# Mutating a nanobody against a stickleback C-type lectin domain-containing protein

Target, a C-type lectin domain-containing protein from Gasterosteus aculeatus aculeatus: MFRCSCYLLSTRDGSWENGRKDCRDQGADLVIIDSLEEQKFLSNFTTSRSWFGLSDKDIEGTWKWIDGTPLTAAYWYRDANVVEPNNEGGGSIEGEDCADIEPKPNPQYSWNDLSCNFALRWICEKLA

Starting nanobody binder, numbered sequentially along its chain: QVQLQESGGGLVQAGGSLRLSCAASGSDVSKSLVTWYRQAPGKQREWVATMYIKKPIQYASSVEGRFTLSRDNAKNTVYLQMNSLKPEDTAVYYCNLVDLKGEYWGQGTQVTVSS

Here is the predicted structure of the unmutated complex.
Amino acid sequence: MFRCSCYLLSTRDGSWENGRKDCRDQGADLVIIDSLEEQKFLSNFTTSRSWFGLSDKDIEGTWKWIDGTPLTAAYWYRDANVVEPNNEGGGSIEGEDCADIEPKPNPQYSWNDLSCNFALRWICEKLA
Amino acid sequence: QVQLQESGGGLVQAGGSLRLSCAASGSDVSKSLVTWYRQAPGKQREWVATMYIKKPIQYASSVEGRFTLSRDNAKNTVYLQMNSLKPEDTAVYYCNLVDLKGEYWGQGTQVTVSS
Repeated sequence: MFRCSCYLLSTRDGSWENGRKDCRDQGADLVIIDSLEEQKFLSNFTTSRSWFGLSDKDIEGTWKWIDGTPLTAAYWYRDANVVEPNNEGGGSIEGEDCADIEPKPNPQYSWNDLSCNFALRWICEKLA
Repeated sequence: QVQLQESGGGLVQAGGSLRLSCAASGSDVSKSLVTWYRQAPGKQREWVATMYIKKPIQYASSVEGRFTLSRDNAKNTVYLQMNSLKPEDTAVYYCNLVDLKGEYWGQGTQVTVSS
């Protein structure tokens, strides 16, 4: 079964929680990325670093989607010297991070973990 | 209010070097994410490099080994050292800063690499 989604890139900045609240106030939620096709689209859709619907807030080191399902396919940034996630992107000692997507040249390696408190744009998704 | 002032752009021959500066006021660069982007005429803005707080610096593959980010906390400034410049590096370079209050952009500095 094919599903259609509507995506909205926010016009303002906020924490991951602020972004989620904004999406939910509009009858949507932060985007869940569940295919390589969707990942490629969103990597080109975003114009700046943006929050999406993935975090390890419930259990540090265990990434879950906002619908509670575990992470399976992932598109974390990596190169010869760097492998995400590493829980060092923010100022938080607690190690709870949220995922962001940045429009980098290789969409398969465009996710980073950051402290959920950084003020980024966000991407909402509403199933059509 | 956060303000970013880029400087250090100019005209340089291929194989040459430039150092760009991003001086910030109203935000502490040591507690912020600082990113350089560039945009050539008629192209989409391209990510160049990101300075994180604790993470290793990340570079685009097209500039890795040639460009180096550094930070001077006393001057509240991030530098982009650009070596072995190529004509394809010609662009307006933009500094971007993200802190706990927002995302901020400089006005850009032109880099032109002649062959």

All structures and binding outcomes here were predicted computationally, and none was measured.

## Trial 1: Y52F and K55R

In the binder's CDR2, Y52 hydrogen-bonded to target R49 and N112 and lay against R49 and L114. Binder K55 formed salt bridges with target E84 and D113, hydrogen-bonded to the D113 backbone and touched G89. Adding Y52F and K55R was predicted to make binding far weaker.

The variant could not be placed reliably. Losing the tyrosine hydroxyl or enlarging the charged group may have disrupted the polar contacts.

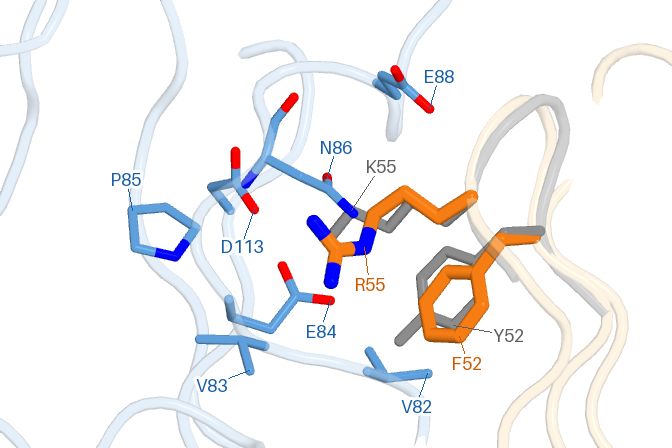
Y52F and K55R laid onto the earlier pose near target E84, E88 and D113, with old side chains gray, new ones orange and target residues blue. In every panel, a dashed line is a polar contact in that particular model; some don't hold up in repeat predictions, and the text doesn't count them.

## Trial 2: K55I and L100T

Binder K55 paired with target E84 and D113, while L100 in CDR3 rested against target N117 and F118. The variant showed a loss of predicted affinity.

I55 touched target E88, and T100 kept only N117. The binder shifted, separating its L33 from target L114 and F118. Removing the salt bridges was a plausible cause, though neither mutation was tested alone.

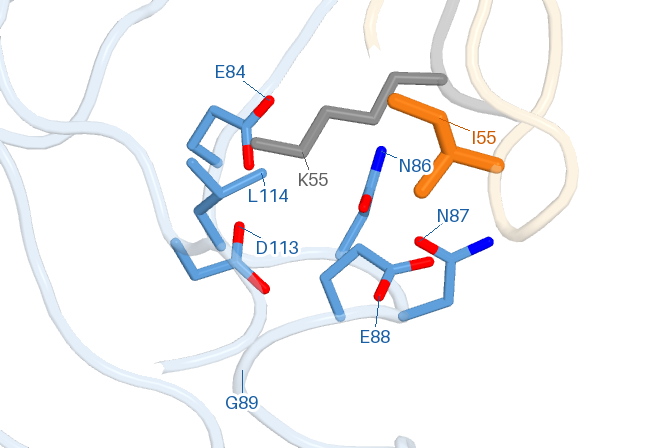
K55I with target E84, E88 and D113.

## Trial 3: I53V and K101P

Binder I53 in CDR2 leaned on target F118, and K101 in CDR3 grazed target A119. With I53V and K101P introduced, computed affinity fell sharply.

No dependable complex emerged, so contacts could not explain the result. Proline may have distorted CDR3, or valine may have covered F118 less well.

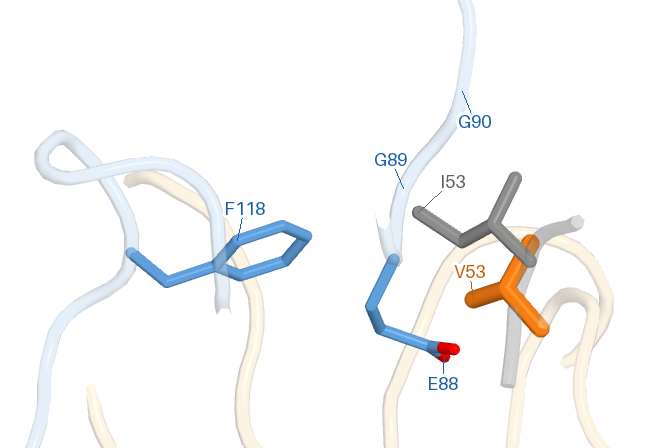
I53V with target G89, G90 and F118.

## Trial 4: L33I

Binder L33 in CDR1 sat against target R49, L114 and F118. Exchanging it for isoleucine did not appreciably change predicted binding, and L33 was kept.

I33 retained L114 and F118 but not R49, suggesting that either aliphatic isomer could cover this hydrophobic patch.

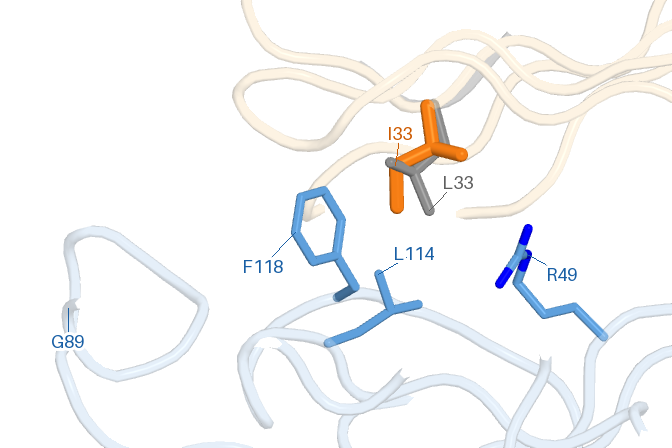
L33I with target R49, L114 and F118.

## Trial 5: V98Y

Binder V98 in CDR3 nestled against target F118 and L120. V98Y left the modelled hold on the target looser than that of the running best.

Y98 touched target R49 and L120 and hydrogen-bonded to the R49 backbone, but binder positions 98 and 100 both lost F118. The ring was probably too bulky to preserve that packing, and the new hydrogen bonding apparently did not compensate.

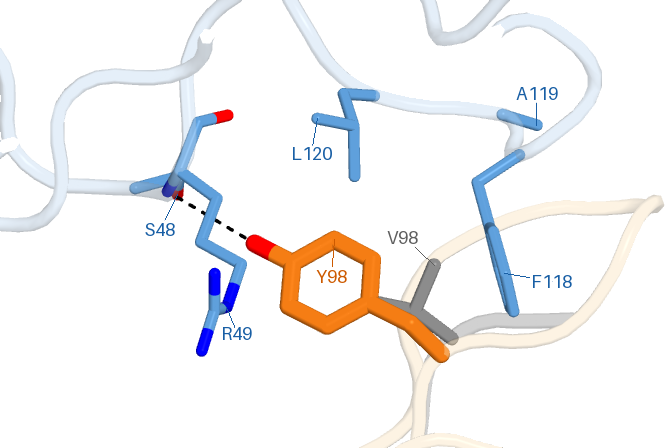
V98Y with target R49, F118 and L120.

## Trial 6: I53F and K55L

Binder I53 contacted target F118, and K55 bridged to target E84 and D113. When evaluated together, I53F and K55L hurt predicted binding severely.

The binding geometry was uncertain. Leucine could not pair with the acids, and phenylalanine may have crowded F118, but their effects were not separated.

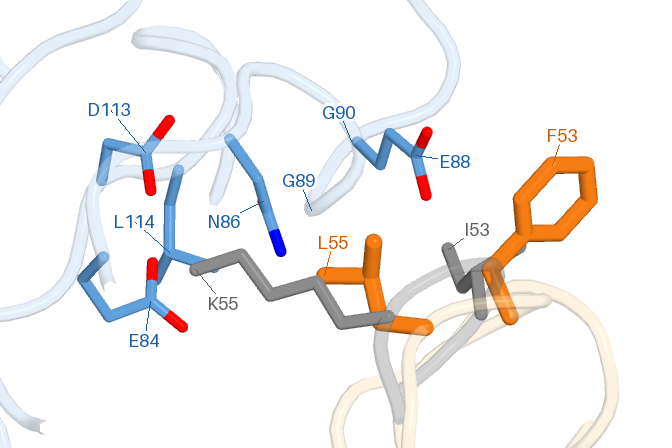
I53F and K55L laid onto the earlier pose near target E84, G89 and D113.

## Trial 7: Y52K and P56L

Binder Y52 engaged target R49, N112 and L114, while P56, also in CDR2, touched target V82. Adding Y52K and P56L gave far weaker predicted binding.

No trustworthy arrangement was found. Lysine may have been repelled by target R49, and removing proline may have loosened the loop.

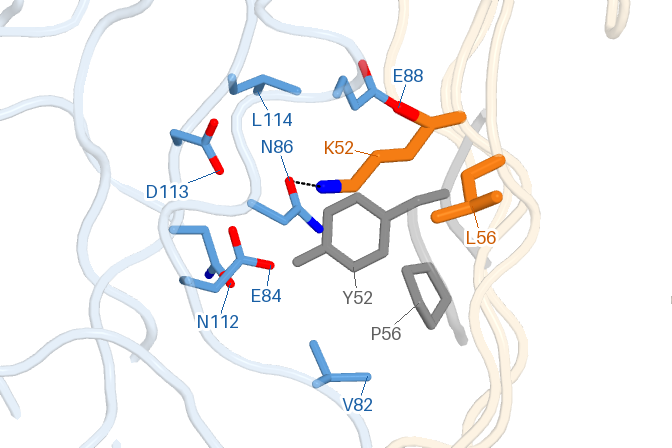
Y52K and P56L with target V82, N112 and L114.

## Trial 8: L33F and L100S

Binder L33 met target R49, L114 and F118, and L100 met N117 and F118. This variant registered a large loss of predicted affinity.

Its position on the target was unresolved. Both leucines had bordered target F118, so extra bulk at one site, lost hydrophobic surface at the other, or both may have spoiled the fit.

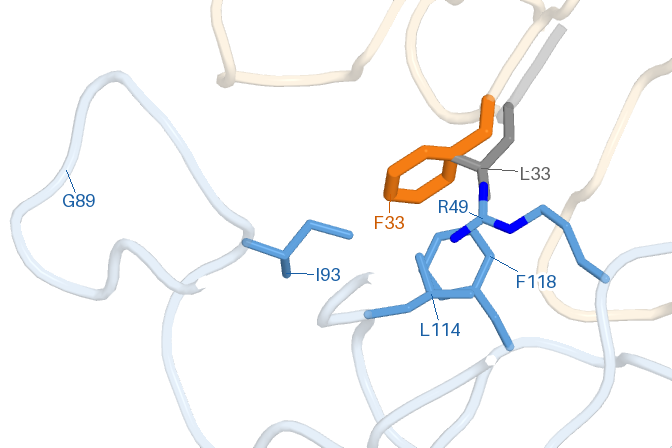
L33F with target R49, L114 and F118.

## Trial 9: K54Y

Binder K54 in CDR2 made no consistent contact with the target. K54Y loosened the modelled hold relative to the running best.

The variant had no reliable placement, and direct contacts offered no explanation. Lysine might have supported the loop's shape or attracted target acids from a distance.

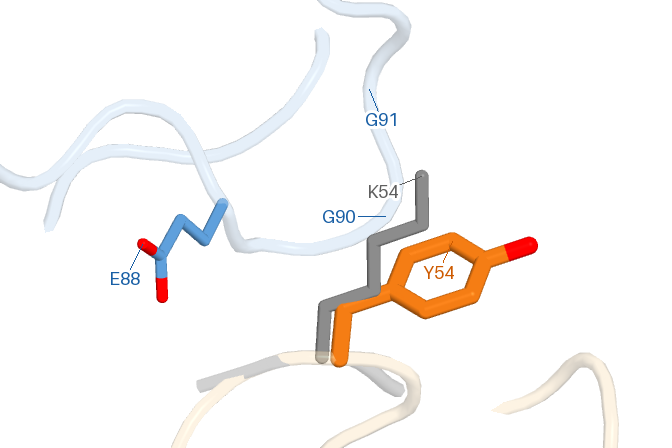
K54Y with target E88, G90 and G91.

## Trial 10: V98I and L100E

Binder V98 touched target F118 and L120, and L100 touched N117 and F118. When evaluated together, V98I and L100E helped predicted binding, and the variant became the running best.

I98 kept F118 and L120 and also reached target R49, while E100 retained only N117. Isoleucine may have filled the space without tyrosine's bulk, and glutamate may have suited a polar edge. Neither could be credited alone.

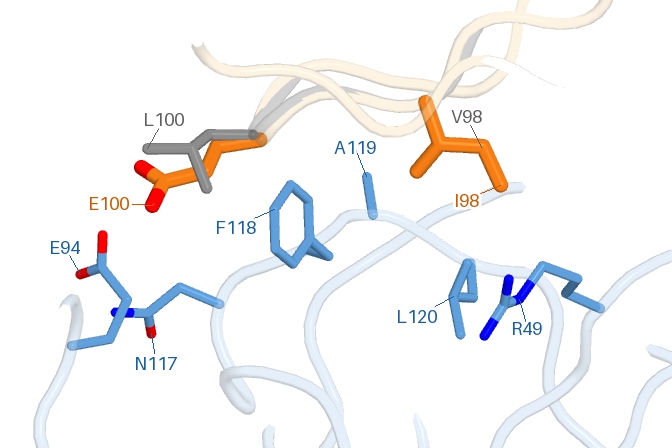
V98I and L100E with target R49, N117, F118 and L120.

## Trial 11: D99A and E100N

In CDR3, the backbone of binder D99 hydrogen-bonded to that of target A119, and E100 lay against target N117. Adding D99A and E100N was predicted to weaken binding greatly.

The complex was too uncertain to assign contacts. Alanine could in principle make the same backbone bond, so altered loop shape or the loss of negative charge seemed the likelier cause.

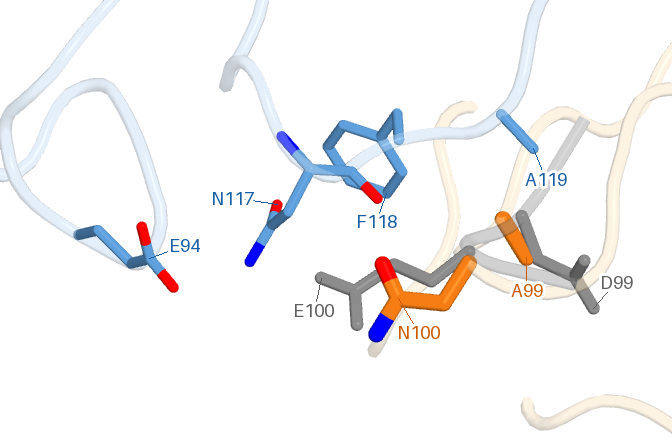
D99A and E100N with target N117, F118 and A119.

## Trial 12: K101T and E103N

Binder K101 skimmed target A119. E103, also in CDR3, made a backbone hydrogen bond to target D13, but their negative charges sat close together. The variant showed a gain in predicted affinity and became the running best.

T101 still skimmed A119, N103 only brushed D13 and A119, and binder W47 lost contact with target E102. Relief of charge repulsion was a plausible reason for the gain, although K101T may have contributed.

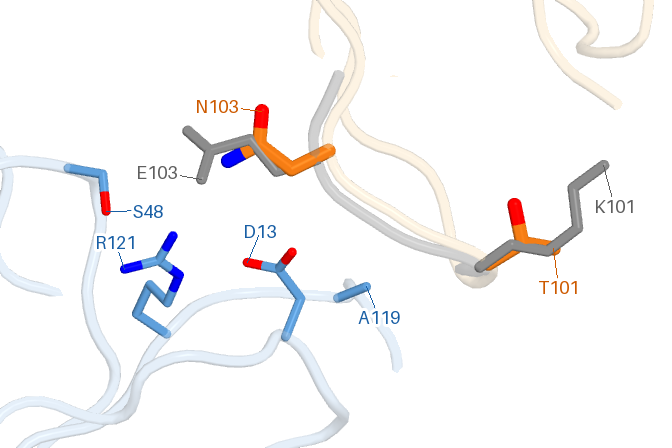
K101T and E103N with target D13 and A119.

## Trial 13: I53P

Binder I53 still rested on target F118. With I53P introduced, computed affinity rose, and the mutation was carried into the running best.

P53 made only glancing contact with F118. Elsewhere, binder L33 regained target R49, and the framework added packing from W47 to target Y77 and a hydrogen bond from E64 to target N81. Proline may have held CDR2 in a shape that seated the binder better, a constraint that valine and phenylalanine could not supply.

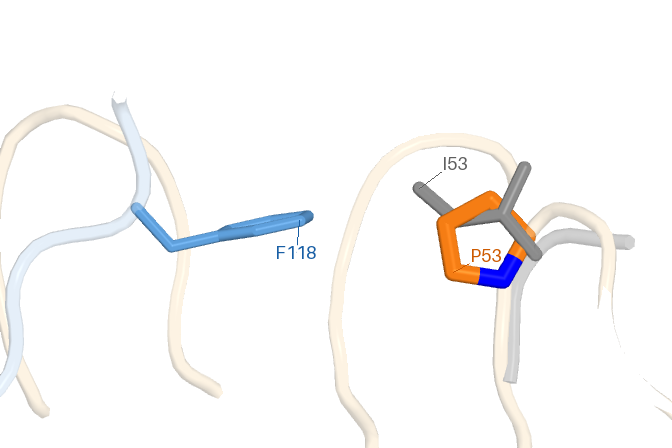
I53P with target F118.

## Trial 14: Y52S

Binder Y52 hydrogen-bonded to target R49 and N112 while pressing against R49 and L114. Replacing it with serine badly hurt predicted binding.

S52 scarcely reached R49, and binder I98 lost target F118. The site probably needed both the ring and its far-reaching hydroxyl, consistent with the losses in the pairs containing Y52F and Y52K.

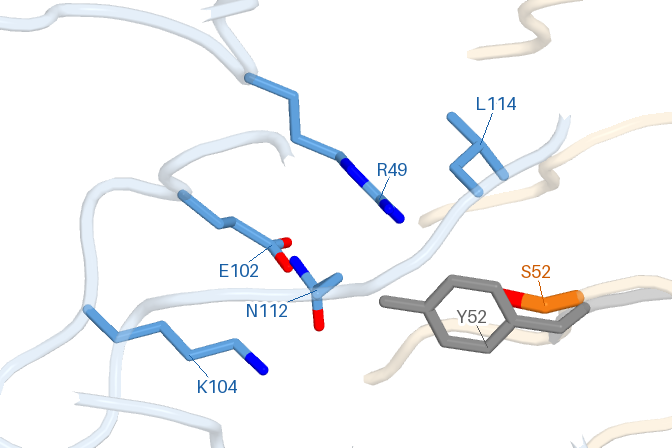
Y52S with target R49, N112 and L114.

## Trial 15: Y59N

Binder Y59 in CDR2 hydrogen-bonded through its backbone to target Y77. Y59N left the modelled hold about as it was in the running best, and was not adopted.

N59 kept that bond, although binder E64 lost its bond to target N81. The side chain probably mattered little because the backbone made the contact.

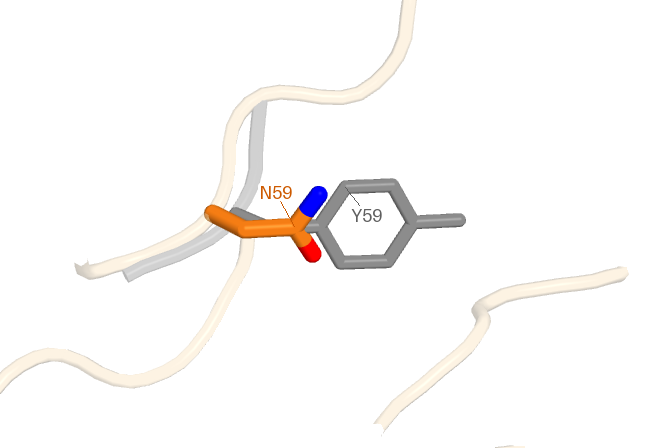
Y59N, with no target residue close enough to be drawn.

## Trial 16: Q58L and N103I

Binder Q58 in CDR2 lay against target Y77 and hydrogen-bonded to E84, K104 and N112, while binder N103 brushed target D13 and A119. When evaluated together, Q58L and N103I hurt predicted binding.

L58 touched target Y77 and V82 but made no hydrogen bonds. I103 contacted target D13 and L120, with a backbone bond to D13. Binder R45 and Y52 lost their bonds to target T47 and N112, respectively. The damaged polar network probably outweighed the added packing, though the mutations were not separated.

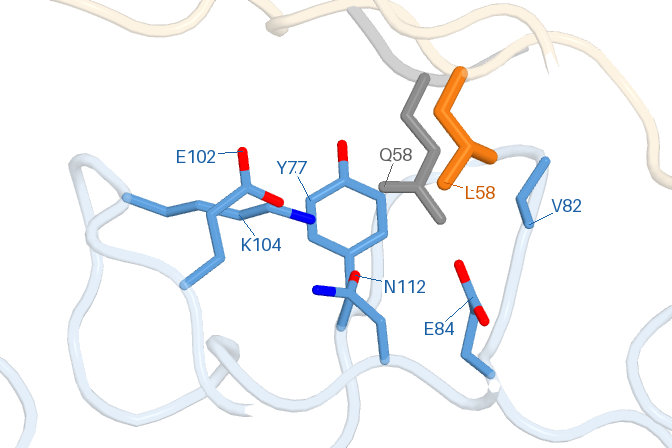
Q58L with target Y77, E84, K104 and N112.

## The final design

The overall best came from trial 13. It carried I53P, V98I, L100E, K101T and E103N, had a confidently modelled interface, and was predicted to bind far better than the starting design.

Final sequence: QVQLQESGGGLVQAGGSLRLSCAASGSDVSKSLVTWYRQAPGKQREWVATMYPKKPIQYASSVEGRFTLSRDNAKNTVYLQMNSLKPEDTAVYYCNLIDETGNYWGQGTQVTVSS

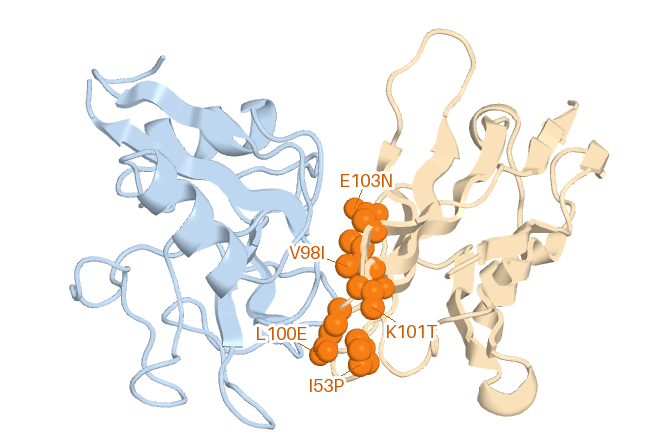
The final complex, with the target pale blue, the binder pale orange and the mutated side chains as orange spheres.

## What this target wants from a binder

The predictions favored a polar network from the binder's CDR2: tyrosine at 52 for target R49 and N112, lysine at 55 for E84 and D113, and glutamine at 58 for E84, K104 and N112. They also favored proline at 53 and keeping K54. Binder framework residues R45, W47 and E64 added contacts, as did the backbones at 59 and 99.

The target's hydrophobic L114, F118 and L120 were best matched by medium aliphatic side chains, with leucine or isoleucine at binder position 33 and isoleucine at 98, the latter tested only alongside E100. Near target D13, the predictions favored neutral, polar N103, tested alongside T101.

They argued against tyrosine at 98 and serine at 52. On the less certain evidence of paired mutations, they also disfavored phenylalanine at 33, hydrophobic replacements at 55 or 58, and removing both acids at 99 and 100.